The target was a colicin D immunity protein domain-containing protein from an unclassified Pseudoalteromonas, and the sequence used may be just one domain of it. The site spanned helices and neighbouring loops, with many acidic side chains and several aromatic ones.

Target sequence: MSPIMNNLRELLLTFTAGNKNIKSFCDDFYRLHDLGEDQTEYSEEFSEQLDSLSELTGRFSDVEEDLAKYPSVYISERELVEKINKVKDFLNLEEG

The starting binder was a nanobody (VHH) of 123 residues: QVQLQESGGGLVQAGGSLRLSCAASGQTFGNRDHGWFRQAPGKEREFVALIFKTTGSTYYADSVQGRFTISRDNAETTVYLQMNSLKPEDTAVYYCAAAPSYNTFHEESYAYWGQGTQVTVSS

A model of the two together, with the target as the first chain:
């Protein structure tokens, strides 16, 4: 498993175990995936999942007014967590 | 480090158009989301437009939807804001910003900012 995949796995596990809040997850994911300049050899399908997750972290809002007023733009923590779990499951399939 | 510089501002008649540019220097531009914000005199800085680096999806404030278009060039060195059908209410200093991690319509989430370019729309 590449170093970047190890870091993503650890981030996903730390979050899903309840040991990291959603805002810290978004920050750490952005640094690992979006700001990372290292080349990573992912399958095209996994890369698409990560890019999709990146857009959803960007659309995440914990401001209830945003969610009520702009439902086609913002997503809730619940929606983001659902996607995080899907990416975690996909990472397990990519490994094995 | 990313450094951002806006250009293309100026004075224009209502109904006119302007194209703002945001150029990055220092480091590779291309793996960052970008937004435009604006600040009118006596008001808080407000979100205008956003483009996601990974999907190319774009989002706009309601007040500019259908009139403004955010885009980036193929070399990913410049982000643009095409502003059509300008109104006096669009008068503001326009800021380019980059690298939000969440709450992308809120200025607090952006790590990098330009100095701003003045847009003045006369009636």
């Amino acid at each position: 498993m590449s170093p970047i995949m190890n870091n993503l796995r650890e981030l996903l596990l730390t979050f899903t175990a309840g040991n990291k809040n959603i805002k810290s997850f978004c920050d750490d994911f952005y640094r690992l995936h979006d700001l990372g300049e290292d080349q990573t050899e992912y399958s095209e399908e996994f890369s698409e999942q990560l890019d999709s997750l990146s857009e959803l972290t960007g659309r995440f809002s914990d401001v209830e007014e945003d969610l009520a007023k702009y439902p086609s733009v913002y997503i809730s923590e619940r929606e983001l967590v659902e996607k995080i779990n899907k990416v975690k499951d996909f990472l397990n399939l990519e490994e094995g | 480090q990313v450094q951002l510089q806006e250009s293309g501002g100026g004075l224009v008649q209502a109904g006119g158009s302007l194209r703002l540019s945001c150029a990055a220097s220092g480091q590779t531009f291309g793996n960052r989301d970008h937004g435009w914000f604006r600040q009118a005199p006596g008001k808080e800085r407000e979100f205008v437009a956003l483009i996601f680096k990974t999907t190319g999806s774009t989002y706009y404030a309601d007040s500019v939807q259908g009139r403004f278009t955010i885009s980036r060039d193929n070399a990913e060195t410049t982000v643009y804001l095409q502003m059509n059908s300008l109104k006096p209410e669009d008068t503001a200093v326009y800021y380019c910003a980059a690298a939000p991690s969440y709450n992308t319509f809120h200025e607090e989430s952006y790590a990098y900012w330009g100095q701003g370019t003045q847009v003045t729309v006369s009636s």

Residues are numbered sequentially along each chain, with no antibody numbering scheme. All structures and effects on binding were computed rather than measured. Each trial was compared with the baseline, the best design up to that point.

Trial 1 made the swap Thr54Arg in the binder's CDR2, where the threonine lay against target Asp51. The change did not appreciably alter the binder's predicted affinity, and the starting design remained the baseline. The arginine formed salt bridges with target Asp34 and Asp51 and a hydrogen bond to the backbone of His33. These contacts looked favourable and did not explain the lack of a gain.

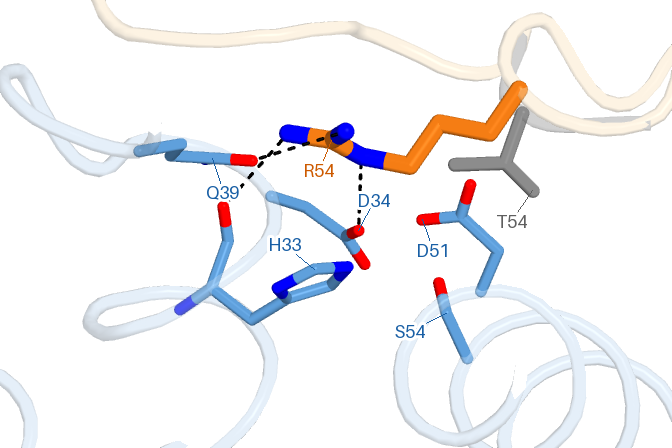
Thr54Arg, with the old side chain in gray, the new one in orange, and target His33, Asp34, Gln39, Asp51 and Ser54 in blue. Dashes in these pictures mark polar contacts in a single prediction; only those that persist from model to model count as bonds in the text.

Trial 2 combined Asn103Asp and Phe105Asn in CDR3. Asn103 had bonded backbone to backbone with target Phe60, while Phe105 rested on target Val73 and Tyr74. Once both swaps were in the sequence, predicted affinity was lower, and they were dropped. The binder could not be placed reliably on the target. Losing a hydrophobic contact was a plausible cause, but the trial did not separate the two swaps.

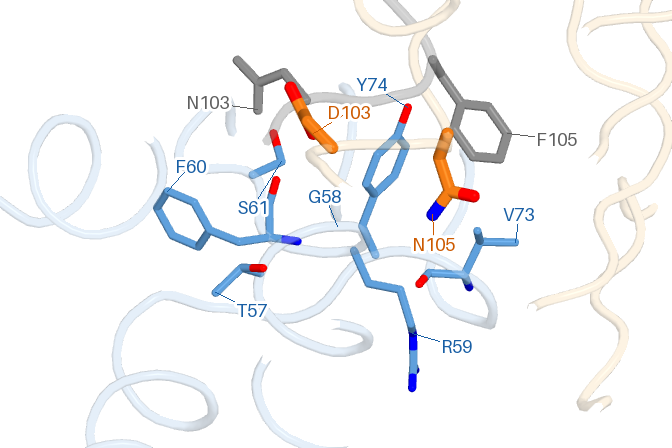
Asn103Asp and Phe105Asn, with target Thr57 through Ser61, Val73 and Tyr74.

Trial 3 tested Thr104Ala in CDR3. The threonine sat against target Gly58 and hydrogen-bonded to its backbone. For binding to the target, the swap was predicted to be beneficial, and it entered the baseline. Ala104 stayed against the glycine, which now made backbone-to-backbone hydrogen bonds with binder residues 103 and 104, and binder Phe105 reached target Arg59. The smaller side chain probably let the loop's main chain settle closer to the helix.

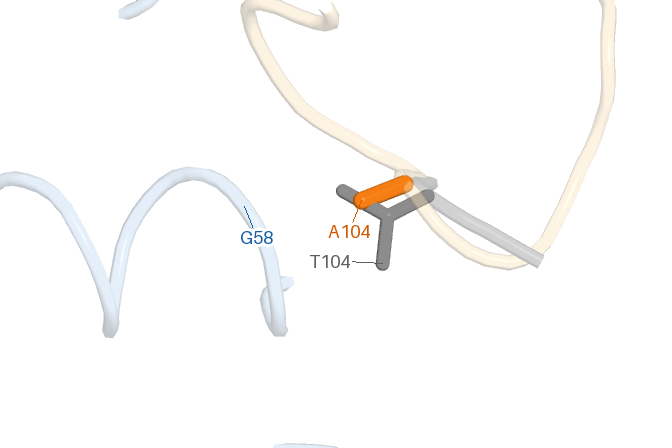
Thr104Ala beside target Gly58.

Trial 4 paired Asn31Ser in CDR1 with Thr54Arg. Asn31 had only grazed target Asp34 and Gly36, and Thr54 touched target Asp51 and bonded to its backbone. After these swaps, the binder was predicted to hold the target more tightly than the baseline did, and both were carried forward. Ser31 lay against target Asp34. Arg54 contacted target His33 and Asp51, bonded to the His33 backbone and formed a salt bridge with Asp38, while binder Tyr59 gained a hydrogen bond to target Arg59. A long cation plausibly suited this acidic patch, but arginine alone had been neutral in the starting design, and neither swap could be given the credit.

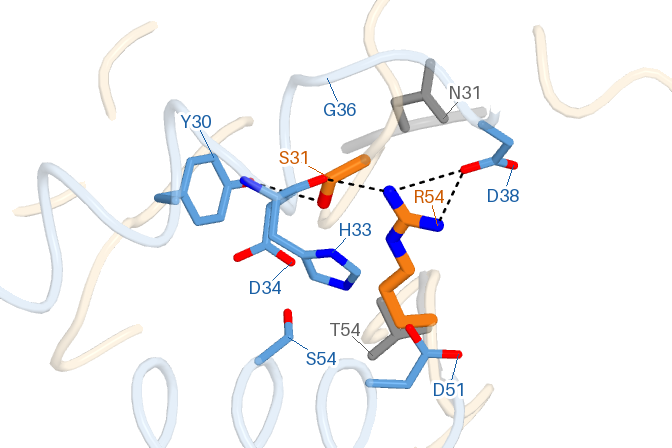
Asn31Ser and Thr54Arg, with target residues including His33, Asp34, Asp38 and Asp51.

Trial 5 introduced Thr55Asp in CDR2, where the threonine touched target Asp51 and hydrogen-bonded to Glu55. The change decreased the binder's computed affinity and was not kept. The aspartate formed a salt bridge with target Arg59 instead, and other contacts shifted, with binder Phe52 leaving target Glu55 and Gly58 and meeting Val73. A carboxylate was probably ill suited to the spot between two target acids, and the new pairing did not appear to compensate.

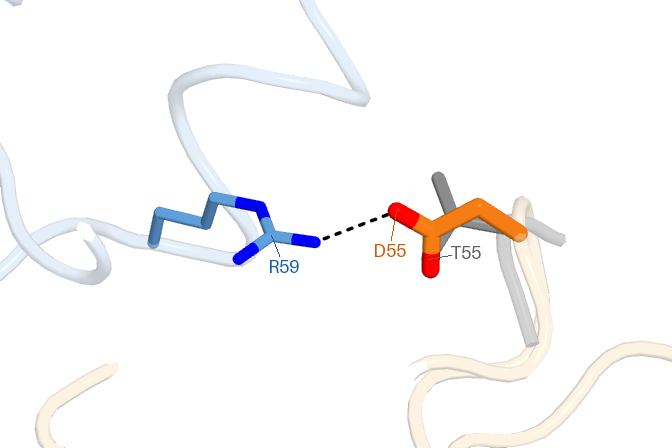
Thr55Asp and target Arg59, with the old binder superimposed on the new pose.

Trial 6 made the swap Phe52Tyr in CDR2. The phenyl ring had covered target Glu55, Gly58 and Arg59. With tyrosine in the sequence, expected affinity was lower, so phenylalanine stayed. The new ring kept Glu55 and Gly58 but lost Arg59. Binder Tyr59 also lost its bond to that arginine and binder Tyr102 came off target Phe60, although binder Asp33 gained a bond to target Tyr30. The extra hydroxyl may have been hard to fit into this closely packed spot.

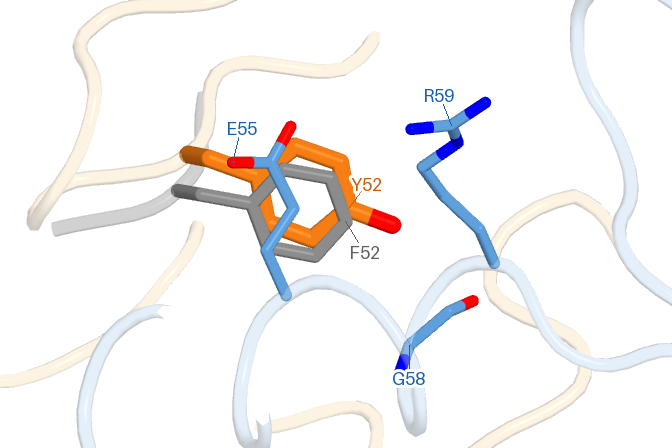
Phe52Tyr with target Glu55, Gly58 and Arg59.

Trial 7 tested Phe105Ile, replacing the CDR3 ring that lay on target Arg59, Val73 and Tyr74. For modelled binding, the swap was detrimental, and the baseline stood. Isoleucine kept Val73 and Tyr74 but did not reach Arg59, and Asp62 in the binder's framework lost its hydrogen bond to target Tyr70. Hydrophobicity alone seemed insufficient, perhaps because a side chain branched next to the backbone fitted the patch poorly.

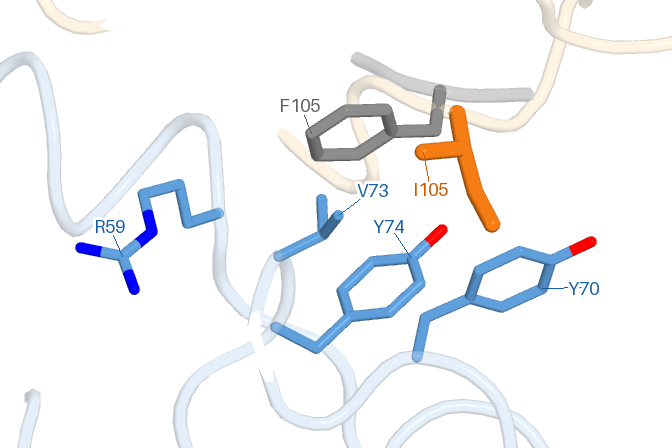
Phe105Ile with target Arg59, Tyr70, Val73 and Tyr74.

Trial 8 combined Phe105Thr and His106Tyr. The phenylalanine had contacted target Arg59, Val73 and Tyr74, and the histidine had hydrogen-bonded to target Asp66. After the swaps, the binder was predicted to hold on far more loosely than the baseline, and neither was retained. No trustworthy arrangement of the complex emerged. Shrinking a hydrophobic anchor while enlarging its neighbour could have unseated CDR3, though each swap's share was unknown.

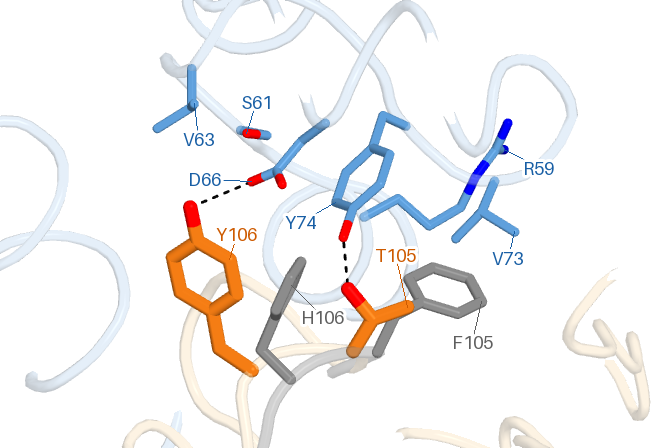
Phe105Thr and His106Tyr, with target residues including Arg59, Asp66, Val73 and Tyr74.

Trial 9 made the swap Phe105Tyr, adding a hydroxyl to the ring that met target Arg59, Val73 and Tyr74. The change reduced the binder's predicted affinity and was set aside. Tyrosine touched the same residues, but the hydrogen bond between binder Tyr59 and target Arg59 disappeared. A polar tip may have disturbed the arrangement around that arginine even with the ring's packing preserved.

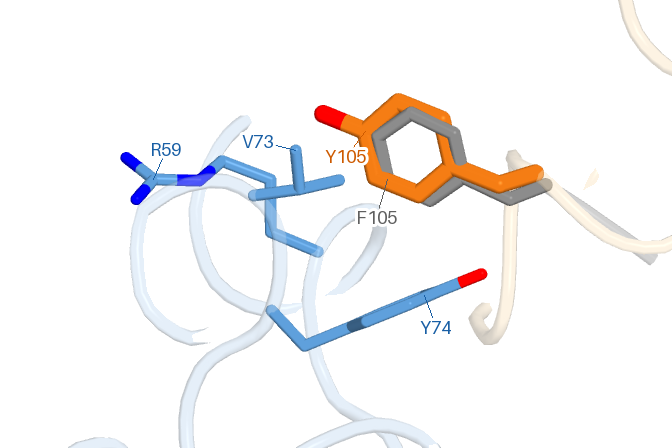
Phe105Tyr with target Arg59, Val73 and Tyr74.

Trial 10 tested Asn103Asp alone. The asparagine leaned on target Ser61, and its backbone bonded to those of target Gly58 and Phe60. Once aspartate was in place, computed affinity was essentially unchanged, and the baseline kept Asn103. The backbone bonds survived, which probably explained the tolerance. The new charge sat near target Asp66, which lost its bond to binder His106, while binder Asp33 gained packing and a hydrogen bond with target Tyr30. This pointed to Phe105Asn as the likelier problem in trial 2, although the baseline had since changed.

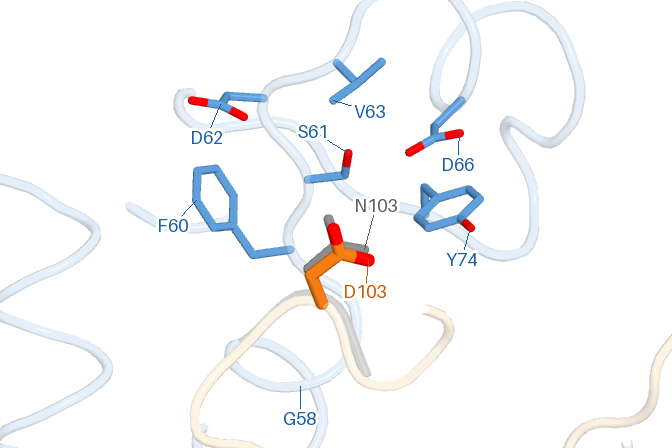
Asn103Asp, with target residues including Gly58, Phe60, Ser61 and Asp66.

Trial 11 paired Asn103Tyr with Phe105Tyr. Asn103 had run along target Gly58, Phe60 and Ser61, and Phe105 had lain on target Arg59, Val73 and Tyr74. For binding, the pair was predicted to be strongly detrimental, and it was discarded. The binder's position was too uncertain to read contacts from. Because Phe105Tyr alone had cost less, the bulky ring at 103 probably added to the damage, perhaps by obstructing the backbone pairing.

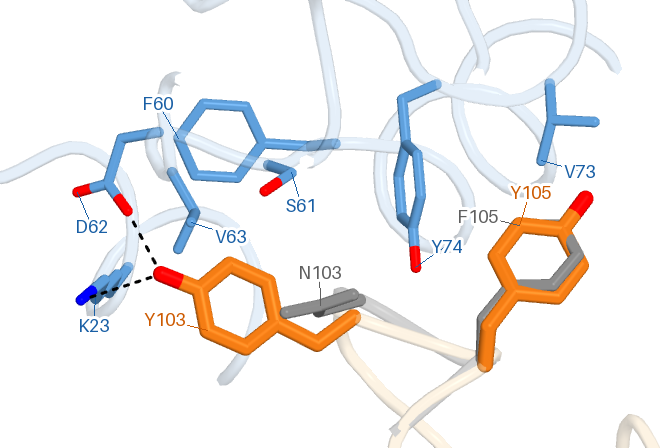
Asn103Tyr and Phe105Tyr, with target residues including Phe60, Ser61, Val73 and Tyr74.

Trial 12 introduced Tyr59Arg in CDR2. The tyrosine had hydrogen-bonded to target Glu55 and Arg59 and rested against Arg59 and Val73. After the swap, the binder's modelled grip was far looser than the baseline's, so tyrosine stayed. The new arginine made a salt bridge with target Glu55 but lay close to the target's own Arg59. Repulsion between the cations and loss of the ring's packing probably outweighed the bridge.

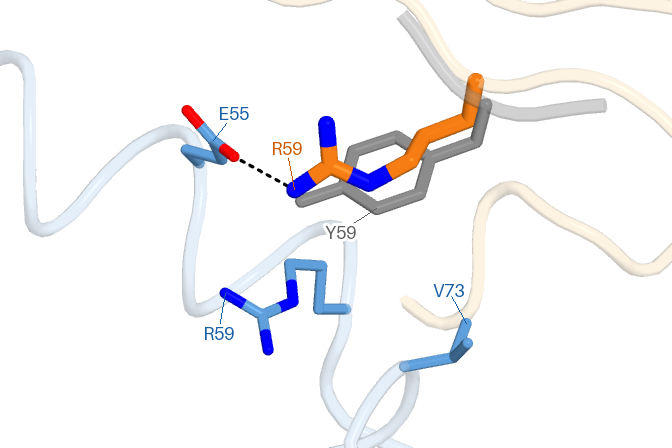
Binder swap Tyr59Arg with target Glu55, Arg59 and Val73.

Trial 13 made the swap Asp33Asn in CDR1, where the aspartate sat close to target Asp34. The change increased the binder's predicted affinity and joined the baseline. The asparagine made only glancing contact with target Tyr30 and Asp34, and binder Asp62 lost its bond to target Tyr70. The gain most likely came from removing a repulsive charge while keeping nearly the same shape.

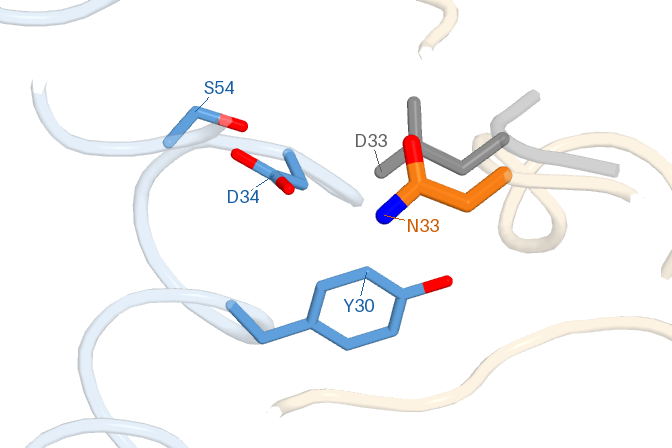
Asp33Asn with target Tyr30, Asp34 and Ser54.

Trial 14 combined Phe52Ile and Ser57Pro in CDR2. Phe52 had covered target Glu55, Gly58 and Arg59, and Ser57 had hydrogen-bonded to that same glutamate. With both swaps in the sequence, expected affinity was much lower, and the baseline stood. Isoleucine missed Arg59, and proline touched Glu55 without bonding to it. Binder Arg54 lost its hold on target His33 and Ser54, though there were gains elsewhere, including a salt bridge from binder Lys53 to target Asp34. The lost ring, the lost hydroxyl or proline's constraint on the loop could each have contributed.

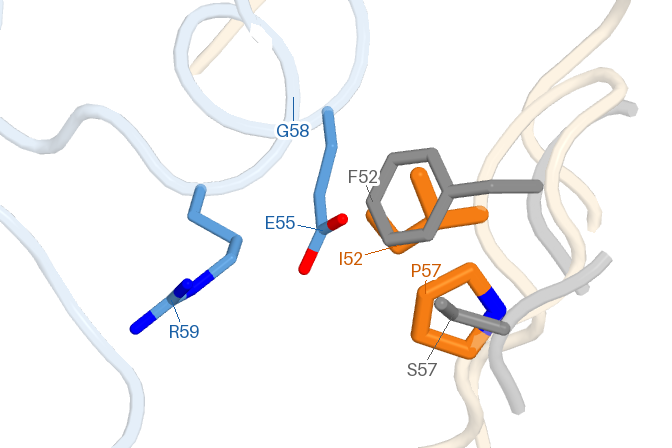
Phe52Ile and Ser57Pro with target Glu55, Gly58 and Arg59.

Trial 15 tested Ala99Asp in CDR3, where the alanine touched target Tyr30. For predicted binding, the swap was beneficial, and it was carried forward. Aspartate kept that contact and added a hydrogen bond to the tyrosine. Binder Asn33 also settled against Tyr30, and binder Lys53 met target Asp34 and bonded to its backbone. Even on this acidic target, a carboxylate seemed useful where it had a hydrogen-bond donor to pair with.

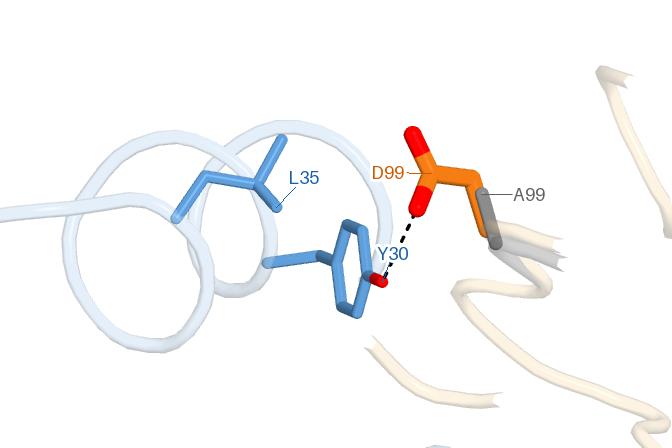
Ala99Asp with target Tyr30 and Leu35.

Trial 16 made the swap Ser31Asn, restoring the original CDR1 residue. In this baseline the serine had no consistent contact with the target. After the swap, the binder was predicted to hold on about as tightly as before, and Ser31 remained. The asparagine only brushed target Asp34, Gly36 and Asp38, and binder Lys53 lost its contacts with Asp34. Position 31 appeared to matter little here, which hinted that Arg54 had been the more useful swap in trial 4.

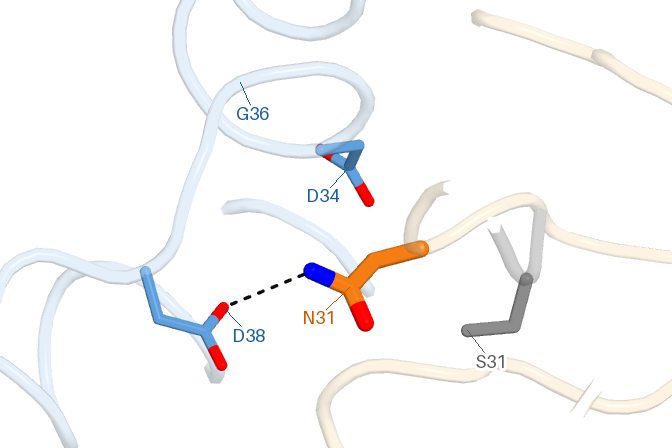
Ser31Asn with target Asp34, Gly36 and Asp38.

Trial 17 paired Ser101Thr with Phe105Leu in CDR3. Ser101 had nestled against target Cys26, Asp27 and Tyr30, hydrogen-bonding to Asp27, while Phe105 lay on target Arg59, Val73 and Tyr74. Together the changes left the binder's computed affinity about the same, and they were not adopted. Threonine reproduced the serine's contacts. Leucine kept Val73 and Tyr74, traded Arg59 for target Tyr70 and bonded through its backbone to Tyr74. Unless the two swaps offset each other, neither a ring nor contact with Arg59 was essential at 105, and leucine's shape may have fitted where isoleucine's had not.

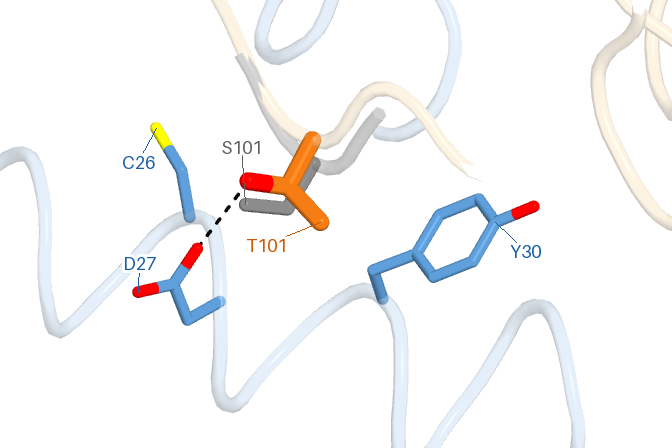
Ser101Thr with target Cys26, Asp27 and Tyr30.

Trial 18 reversed a charge in CDR2 with Arg54Glu. The arginine had formed a salt bridge with target Asp38, bonded to the backbones of target His33 and Gly36, and lain against His33, Asp34, Asp51 and Ser54. Once glutamate was in the sequence, predicted affinity was far lower, and arginine was retained. Glutamate kept the packing but lost the bridge and hydrogen bonds, and its charge sat near target Asp34 and Asp51. Binder Tyr59 also lost its bond to target Arg59. With the packing partners unchanged, electrostatics was the likeliest cause.

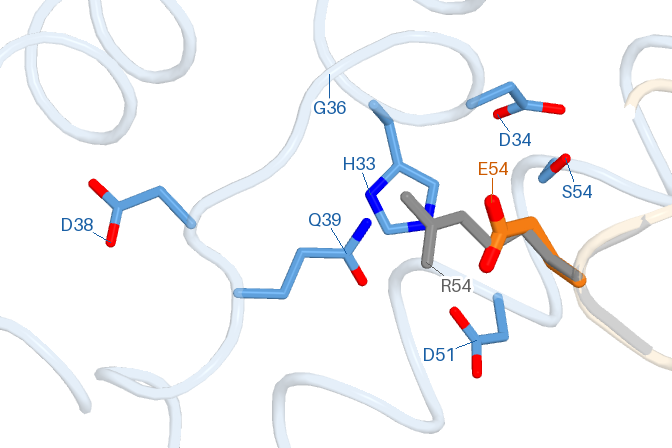
Arg54Glu, with target residues including His33, Asp34, Gly36, Asp38 and Asp51.

The best design overall was the baseline set in trial 15, carrying Asn31Ser, Asp33Asn, Thr54Arg, Ala99Asp and Thr104Ala. It was predicted to bind far better than the starting design, and its interface was modelled with confidence.

Final sequence: QVQLQESGGGLVQAGGSLRLSCAASGQTFGSRNHGWFRQAPGKEREFVALIFKRTGSTYYADSVQGRFTISRDNAETTVYLQMNSLKPEDTAVYYCAADPSYNAFHEESYAYWGQGTQVTVSS

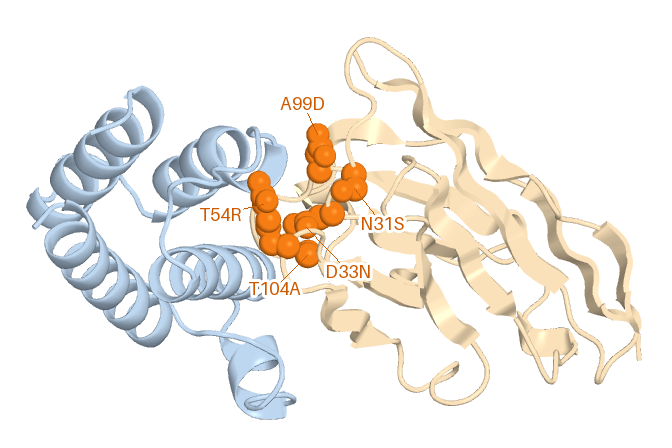
The whole final complex, with the target in pale blue, the binder in pale orange and the side chains that differ from the start as orange spheres.

Against this target, the predictions favoured a CDR3 whose backbone paired with target Gly58 and Phe60, with a small alanine at binder position 104 and a compact asparagine or aspartate at 103. Position 105 called for a suitably shaped nonpolar side chain on target Val73 and Tyr74, either phenylalanine or, alongside Thr101, leucine. Around target Tyr30 and its neighbours, they favoured a hydrogen-bond acceptor such as aspartate at binder 99 and a neutral amide at 33, with a small hydroxyl side chain at 101 serving target Asp27. Binder Arg32, Tyr102 and His106 also lined the interface, but none was varied alone.

In CDR2, the predictions favoured phenylalanine at 52 and tyrosine at 59 around target Arg59, the hydroxyls of Thr55 and Ser57 facing target Glu55, and arginine at 54 among target Asp34, Asp38 and Asp51. They disfavoured acids at binder positions 33, 54 and 55, arginine at 59, tyrosine at 52 or 105, and isoleucine at 105. Small polar residues at 105, tyrosine at 103 or 106, isoleucine at 52 and proline at 57 were also suspect, although each was tested only as part of a pair.